The target was a Suppressor of fused-like domain-containing protein from Catonella morbi, possibly a single domain of the full protein.

Target sequence: MKAGIMIKIEKHERYSTMVEKFEGMKFVINLPLDWKLDETSLKSSEWNWPVKLLEEIQEFIKLGKITAEEGGIFEKEGGETLSYDTKLTGFILFKPVLQGSDKDSLQLIPLYKEEISFARRLGWRRLRNMFKYLTPEELNLISTDRYNIITDIDGRRNSF

Its binding site comprised a strand from Gly4 to Lys11, the adjoining loops, and a neighbouring surface that included Met18, Glu20, Leu37, Glu39, Val51 and Glu55. The starting design was a 77-residue minibinder that paired its second strand with the target's strand and laid its first helix alongside.

Starting sequence: MRELRGSPRELALFIALLLYQATEPGGTVEVEYDEDTGRFSARPDKPPNVDVEITTDDDEVTATITIDGETITFVLN

Computed backbone of the complex, before any changes:
Amino acid sequence: MKAGIMIKIEKHERYSTMVEKFEGMKFVINLPLDWKLDETSLKSSEWNWPVKLLEEIQEFIKLGKITAEEGGIFEKEGGETLSYDTKLTGFILFKPVLQGSDKDSLQLIPLYKEEISFARRLGWRRLRNMFKYLTPEELNLISTDRYNIITDIDGRRNSF
Amino acid sequence: MRELRGSPRELALFIALLLYQATEPGGTVEVEYDEDTGRFSARPDKPPNVDVEITTDDDEVTATITIDGETITFVLN
Repeated sequence: MKAGIMIKIEKHERYSTMVEKFEGMKFVINLPLDWKLDETSLKSSEWNWPVKLLEEIQEFIKLGKITAEEGGIFEKEGGETLSYDTKLTGFILFKPVLQGSDKDSLQLIPLYKEEISFARRLGWRRLRNMFKYLTPEELNLISTDRYNIITDIDGRRNSF
Repeated sequence: MRELRGSPRELALFIALLLYQATEPGGTVEVEYDEDTGRFSARPDKPPNVDVEITTDDDEVTATITIDGETITFVLN
């Protein structure tokens, strides 16, 4: 195994892709361009939580809090949210779906408690199938208030 | 002068985010840390307003980061 750490950030026209490679594993988050990443903003949990997930995922794997494979789920203990300004409580690892994504990567997709519960009861592949009602941007870009596909599905199924 | 401390991963991410702030759409930032040699490398390696120098003194590894004339010291370990 190569010893080392690689951080790569690609700034695209409408979003940025941040990749961390460590010990042969690559983890990805996608951030809207207006997500604040300056040093001052990152002192607040409002802006730092996605970057902190990326920083912390190796330790989560080491402690057995998540399996490093597609469908692996991490959930905060005690109903705690990822930050004070979101109801998101964990994440799932998916293969990246955006064009040109590295197939050897696992993307962190933040999830709500209801989405995690659904995936644990009925299987993560069924949750992935429900995400067909999200746009690629809604699924792939970090947001504090992404559409909750489990609690709010009727609005999407009925829109056409 | 500011002094921060953290792991090599935290330093790599800190440097990458500094370089990212100076990067226009279409650009890419890459920072690597090689545990075998203890070397950091960054691409782009000389952005307009950020300079990074790595030194070792008494087995303490320190990154000195200069942004627009202001210096940040990041101590590893």

All structures and outcomes described here were computed, and none came from an assay. Each mutant was built on, and compared with, the best design so far, termed the working design.

## Mutant 1: F14E/Y33F

F14E/Y33F was predicted to make the binder bind worse. Helix residue Phe14 had packed against target Glu39, whereas Glu14 made no lasting contact, perhaps because like charges repel. On the binder's strand, Phe33 kept its backbone hydrogen bond to target Ile5 but lost the packing there. The starting design was retained.

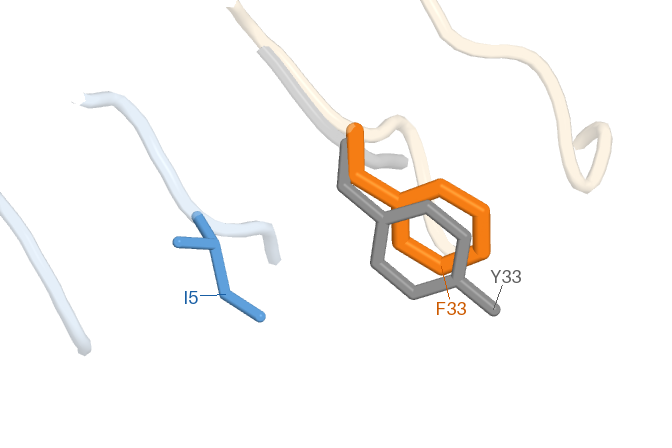
Y33F beside target Ile5, with the old side chain in gray, the new one in orange and target residues in blue. Here and below, any dashes link polar atoms that lie close in one sampled model; only those that persist from model to model count as bonds in the text.

## Mutant 2: P25D/D34G

Grafting P25D/D34G onto the working design loosened its predicted grip. In the binder's loop, Asp25 exchanged proline's packing on target Lys11 for a hydrogen bond to the backbone of target Glu13, while Gly34 lost a marginal contact with target Ala3. Binder Tyr20 also lost its backbone bond to Lys11, so the new bond may have been a poor trade.

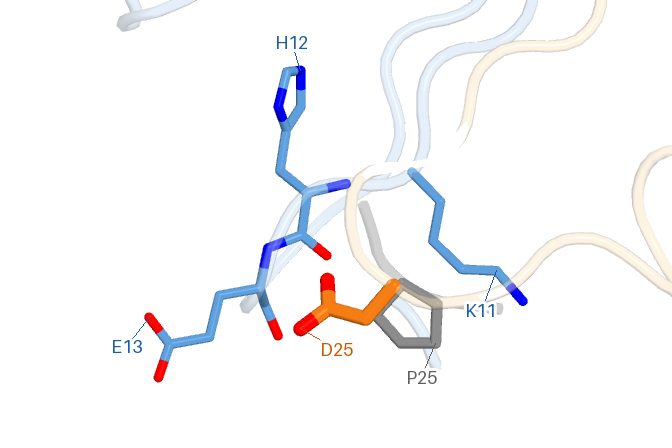
P25D with target Lys11, His12 and Glu13.

## Mutant 3: E24I/P25K

Where E24I/P25K was introduced, predicted affinity fell steeply. Both loop residues had lain against target Lys11, Glu24 only lightly. Replacing an acid and adding a lysine beside that positive residue might have been unfavorable, but the mutant could not be placed reliably, leaving the cause uncertain.

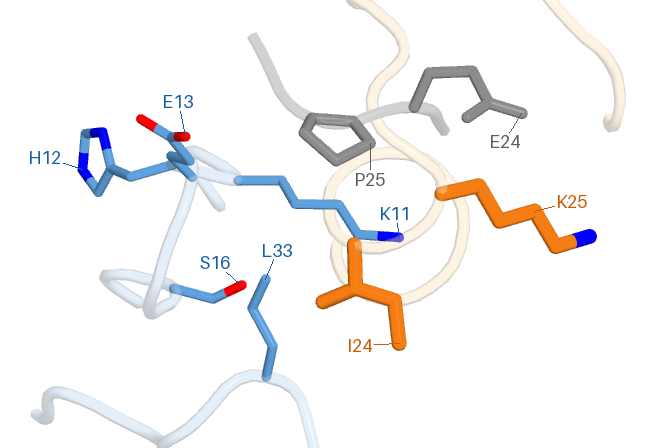
E24I/P25K overlaid on the earlier design's pose, near target Lys11, His12, Glu13, Ser16 and Leu33.

## Mutant 4: Y20S/P47A

With Y20S/P47A in the binder, predicted affinity rose. Helix residue Tyr20 had packed on target Ile9, Lys11, Ser16 and Leu37 and hydrogen-bonded to Ser16. Ser20 kept only the Ile9 packing and a backbone bond to Lys11. However, binder Leu13 now reached target Ile7 and Met18, and binder Ala16 shifted from Ile7 to Ile9, suggesting that the smaller residue let the helix settle against these hydrophobic side chains. Loop position 47 made no steady contact, although an indirect contribution remained possible. This mutant became the working design.

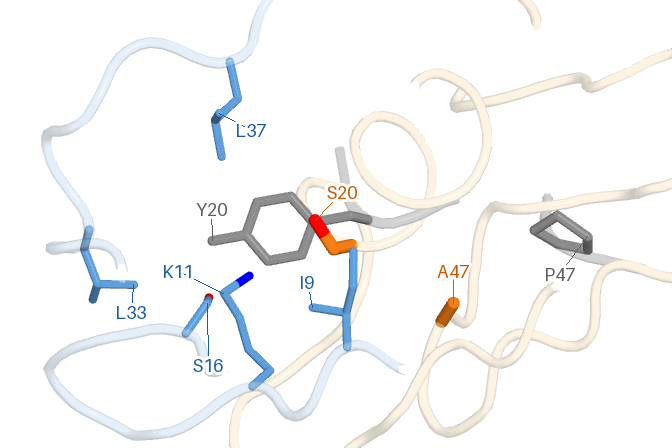
Y20S/P47A, shown with target Ile9, Lys11, Ser16, Leu33 and Leu37.

## Mutant 5: L4T/G26L

L4T/G26L made the modelled binding much worse. Position 4, in the binder's first strand, stayed clear of the target. At the start of the pairing strand, Leu26 packed on target His12 and Glu13 but forfeited glycine's backbone bond to target Lys11, and binder Thr23 lost its bond to Lys11 as well. Glycine may have permitted a backbone geometry that leucine could not.

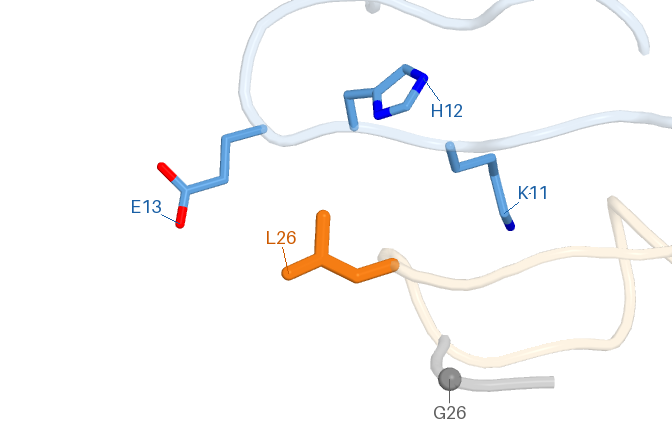
G26L near target Lys11, His12 and Glu13, with the old binder overlaid on the new pose.

## Mutant 6: T28S/Y33F

Adding T28S/Y33F to the working design improved its predicted grip. On the pairing strand, Ser28 kept threonine's contact with target Glu10 but not with Lys8. Phe33 preserved both the backbone bond and the packing on target Ile5, a hydrophobic partner with no need for tyrosine's hydroxyl. These small changes did not clearly explain the gain, and Y33F had also appeared in the unfavorable first mutant. Both mutations were carried forward.

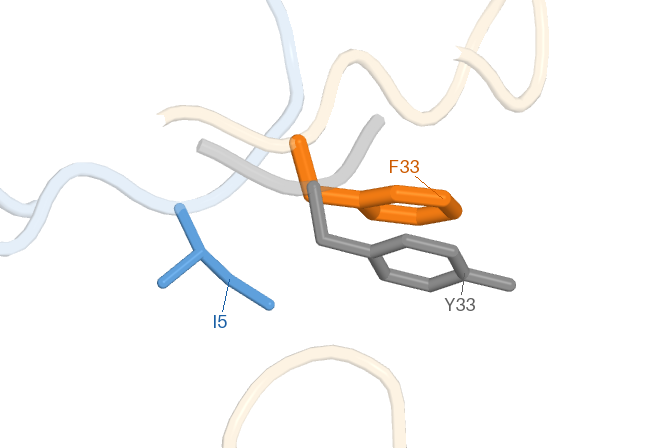
Y33F beside target Ile5.

## Mutant 7: S7R/S20Y

Where S7R/S20Y was made, computed affinity slipped. Loop residue Arg7, like serine, formed no steady contact. The restored Tyr20 regained its wider contacts, including the hydrogen bond to target Ser16, but binder Leu13 lost target Met18. This supported the inference that bulk at position 20 compromised packing further along the helix.

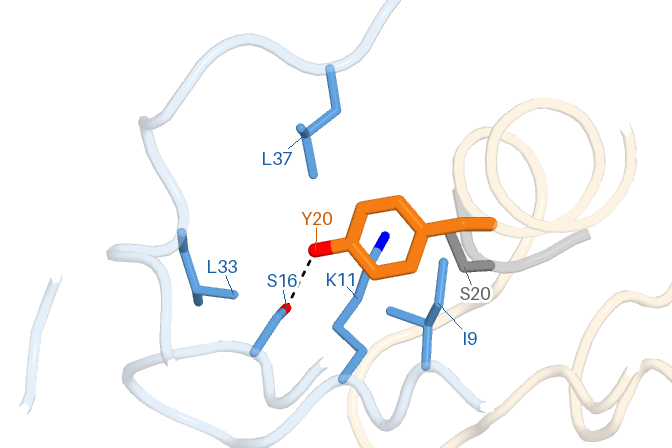
S20Y among target Ile9, Lys11, Ser16, Leu33 and Leu37.

## Mutant 8: S7R/F74L

When S7R/F74L was introduced, predicted affinity held. Arg7 now formed a salt bridge with target Glu55, without evident benefit, and position 74, in the binder's sixth strand, remained out of contact. The tolerance of S7R here pointed to Tyr20 as the likelier liability in the previous mutant. Neither mutation was kept.

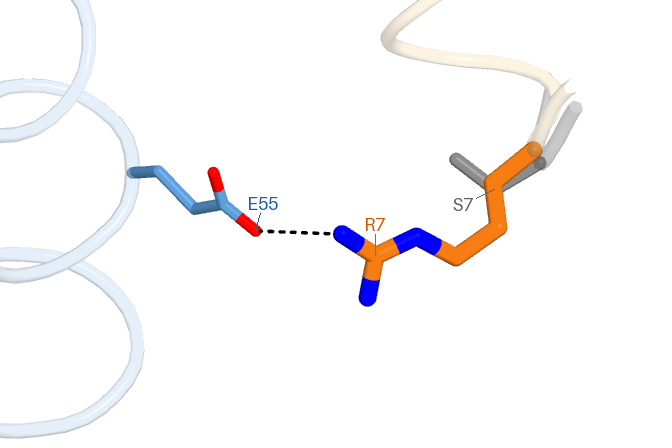
S7R beside target Glu55.

## Mutant 9: Q21M/V31F

Q21M/V31F was predicted to make binding far weaker. In the helix, Met21 packed on target Asp38, whereas glutamine had only grazed target Lys11. On the strand, Phe31 kept its backbone bond to target Ile7 and reached target Ile5. Binder Phe33 meanwhile lost Ile5, and binder Glu35 lost its backbone bond to target Ala3, suggesting that the added ring crowded this end of the pairing.

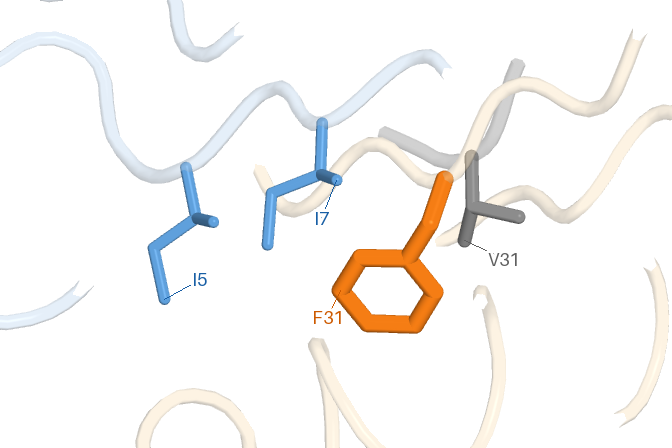
V31F with target Ile5 and Ile7.

## Mutant 10: G27H/E30Y

Grafting on G27H/E30Y weakened the modelled hold on the target. Both strand positions kept their contacts, His27 bonding to the backbone of target Lys11 and Tyr30 packing on target Met6 and Lys8, although binder Glu32 lost Met6. Removing a negative charge beside Lys8, or glycine's flexibility, may have been costly.

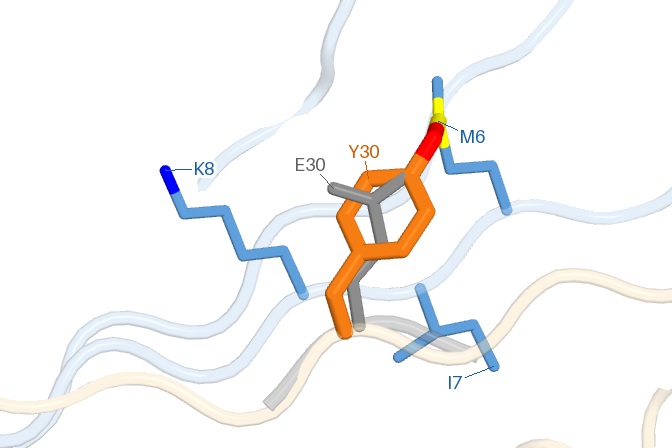
E30Y over target Met6, Ile7 and Lys8.

## Mutant 11: S28Q/E30D

Where S28Q/E30D was made, predicted affinity declined. Gln28 packed on target Glu10 as serine had. Asp30 retained the charge and the contact with target Lys8 but no longer reached target Met6, suggesting that glutamate's length also mattered on this strand.

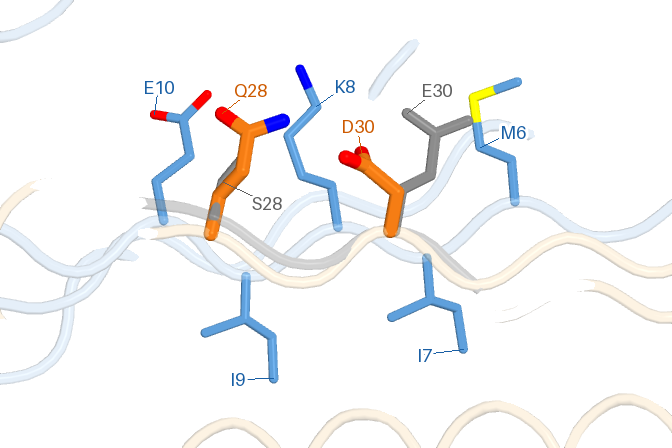
S28Q/E30D along the target strand from Met6 to Glu10.

## Mutant 12: T23V/T66I

With T23V/T66I in place, computed affinity was essentially unchanged. Loop residue Val23, similar in shape to threonine, kept both the packing and the backbone bond with target Lys11, so the hydroxyl appeared dispensable. Position 66, in the binder's fifth strand, stayed off the interface. The working design was not replaced.

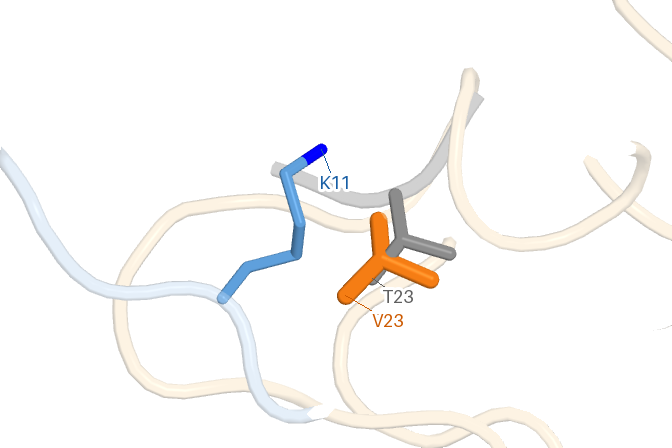
T23V beside target Lys11.

## Mutant 13: L17Y/V31M

L17Y/V31M made the predicted binding worse. Helix residue Leu17 had bridged target Ile9 and Leu37; Tyr17 lost Ile9 and lay against target Leu37 and Asp38, plausibly a poorer hydrophobic fit. Met31 preserved the backbone bond to target Ile7. New binder contacts with target Glu39 and Lys43 did not rescue the mutant.

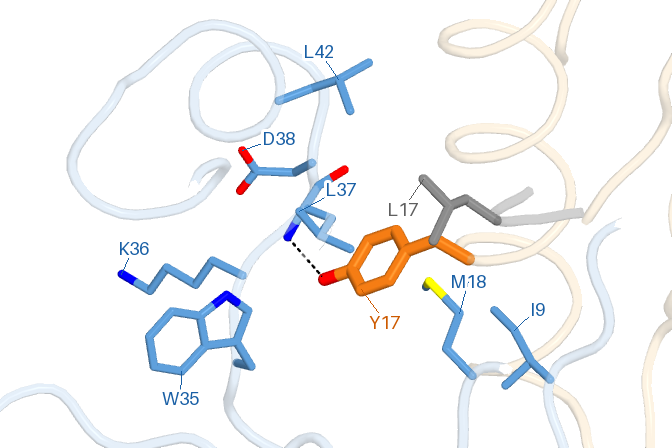
L17Y near target Ile9, Met18, Leu37, Asp38 and Leu42.

## Mutant 14: E24W/E30W

Grafting E24W/E30W onto the working design greatly loosened its predicted grip. Trp24 packed on target Lys11, which glutamate had scarcely touched, and Trp30 spread beyond target Met6 and Lys8 to Ile7, Val19 and Lys21. Yet binder Ser20 and Thr23 lost their backbone bonds to Lys11, and binder Leu13 lost Ile7. The rings may have displaced the helix and loop, besides removing two acids near target lysines.

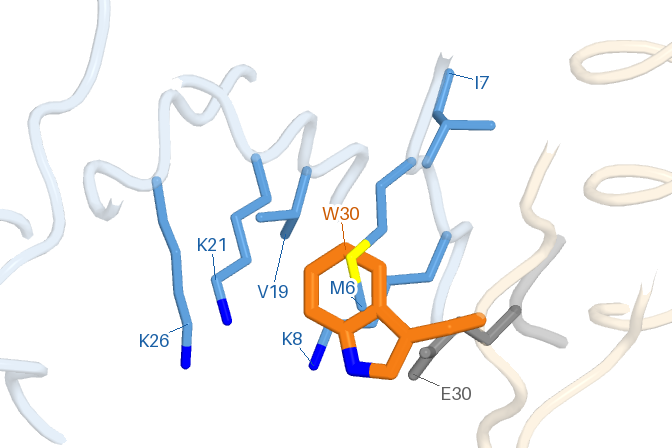
E30W with target Met6, Ile7, Lys8, Val19 and Lys21.

## Mutant 15: L17K/E32K

Where L17K/E32K was introduced, modelled affinity dropped. Lys17 kept target Leu37 but, like tyrosine earlier, lost target Ile9, consistent with a preference for leucine at this hydrophobic spot. Strand residue Lys32 still packed on target Met6, and any cost of its reversed charge could not be separated.

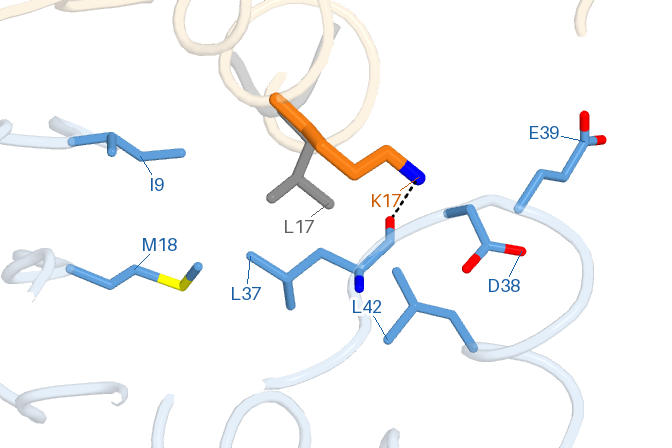
L17K near target Ile9, Met18, Leu37, Glu39 and Leu42.

## Mutant 16: P25V/E35F

When P25V/E35F was put into the binder, predicted affinity stayed about level. Val25 kept target Glu13 and exchanged His12 for Lys11. At the other end of the strand, loop residue Phe35 retained glutamate's contacts with target Ala3 and Gly4 and added Ile5 and Phe22. Binder Phe33 lost Ile5, and binder Leu13 lost target Ile7 and Met18, perhaps offsetting the added packing. Neither mutation was adopted.

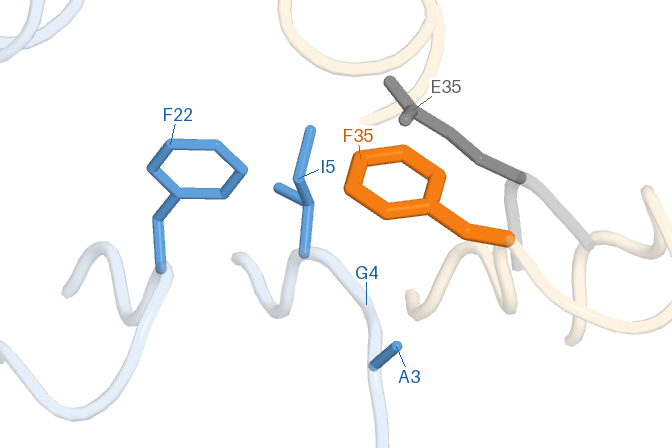
E35F with target Ala3, Gly4, Ile5 and Phe22.

## The resulting design

The best design was mutant 6, carrying Y20S/T28S/Y33F/P47A. Its interface was modelled with confidence, and it was predicted to bind far better than the starting design.

Final sequence: MRELRGSPRELALFIALLLSQATEPGGSVEVEFDEDTGRFSARPDKAPNVDVEITTDDDEVTATITIDGETITFVLN

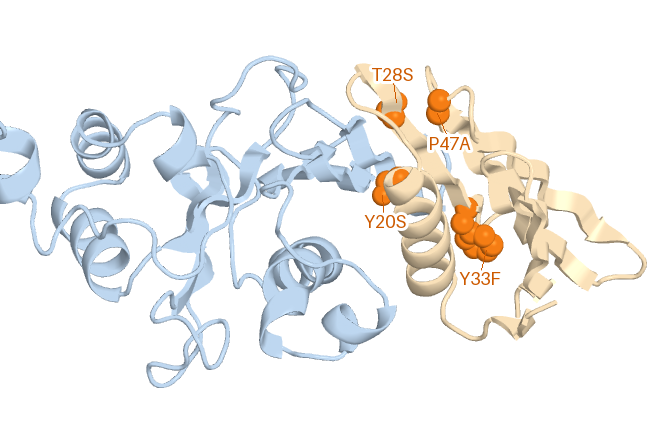
The final complex, with the target in pale blue, the binder in pale orange and side chains differing from the start as orange spheres.

The predictions favored uninterrupted backbone pairing, with binder Gly26, Gly27, Val29, Val31, Phe33 and Glu35 running along the target from Lys11 to Ala3. Preferred side chains on this strand were serine at 28, a long acid at 30 across target Met6 and Lys8, and phenylalanine at 33 against target Ile5. On the helix, they favored leucines at 13 and 17 against the target's Ile7, Ile9, Met18, Leu37 and Val51, and a small residue at 20. Binder Arg2 and Arg9 supplied salt bridges to target Glu39 and Glu20, although neither arginine was varied.

Mutants that replaced binder Gly26, Gly27, Leu17, Glu24 or Glu30, enlarged Val31, or put a charge at 25 were all disfavored, though paired mutations left individual responsibility uncertain. Overall, the predictions favored preserving the bonds around target Lys11 and the helix's hydrophobic fit over gaining contacts with bulkier side chains.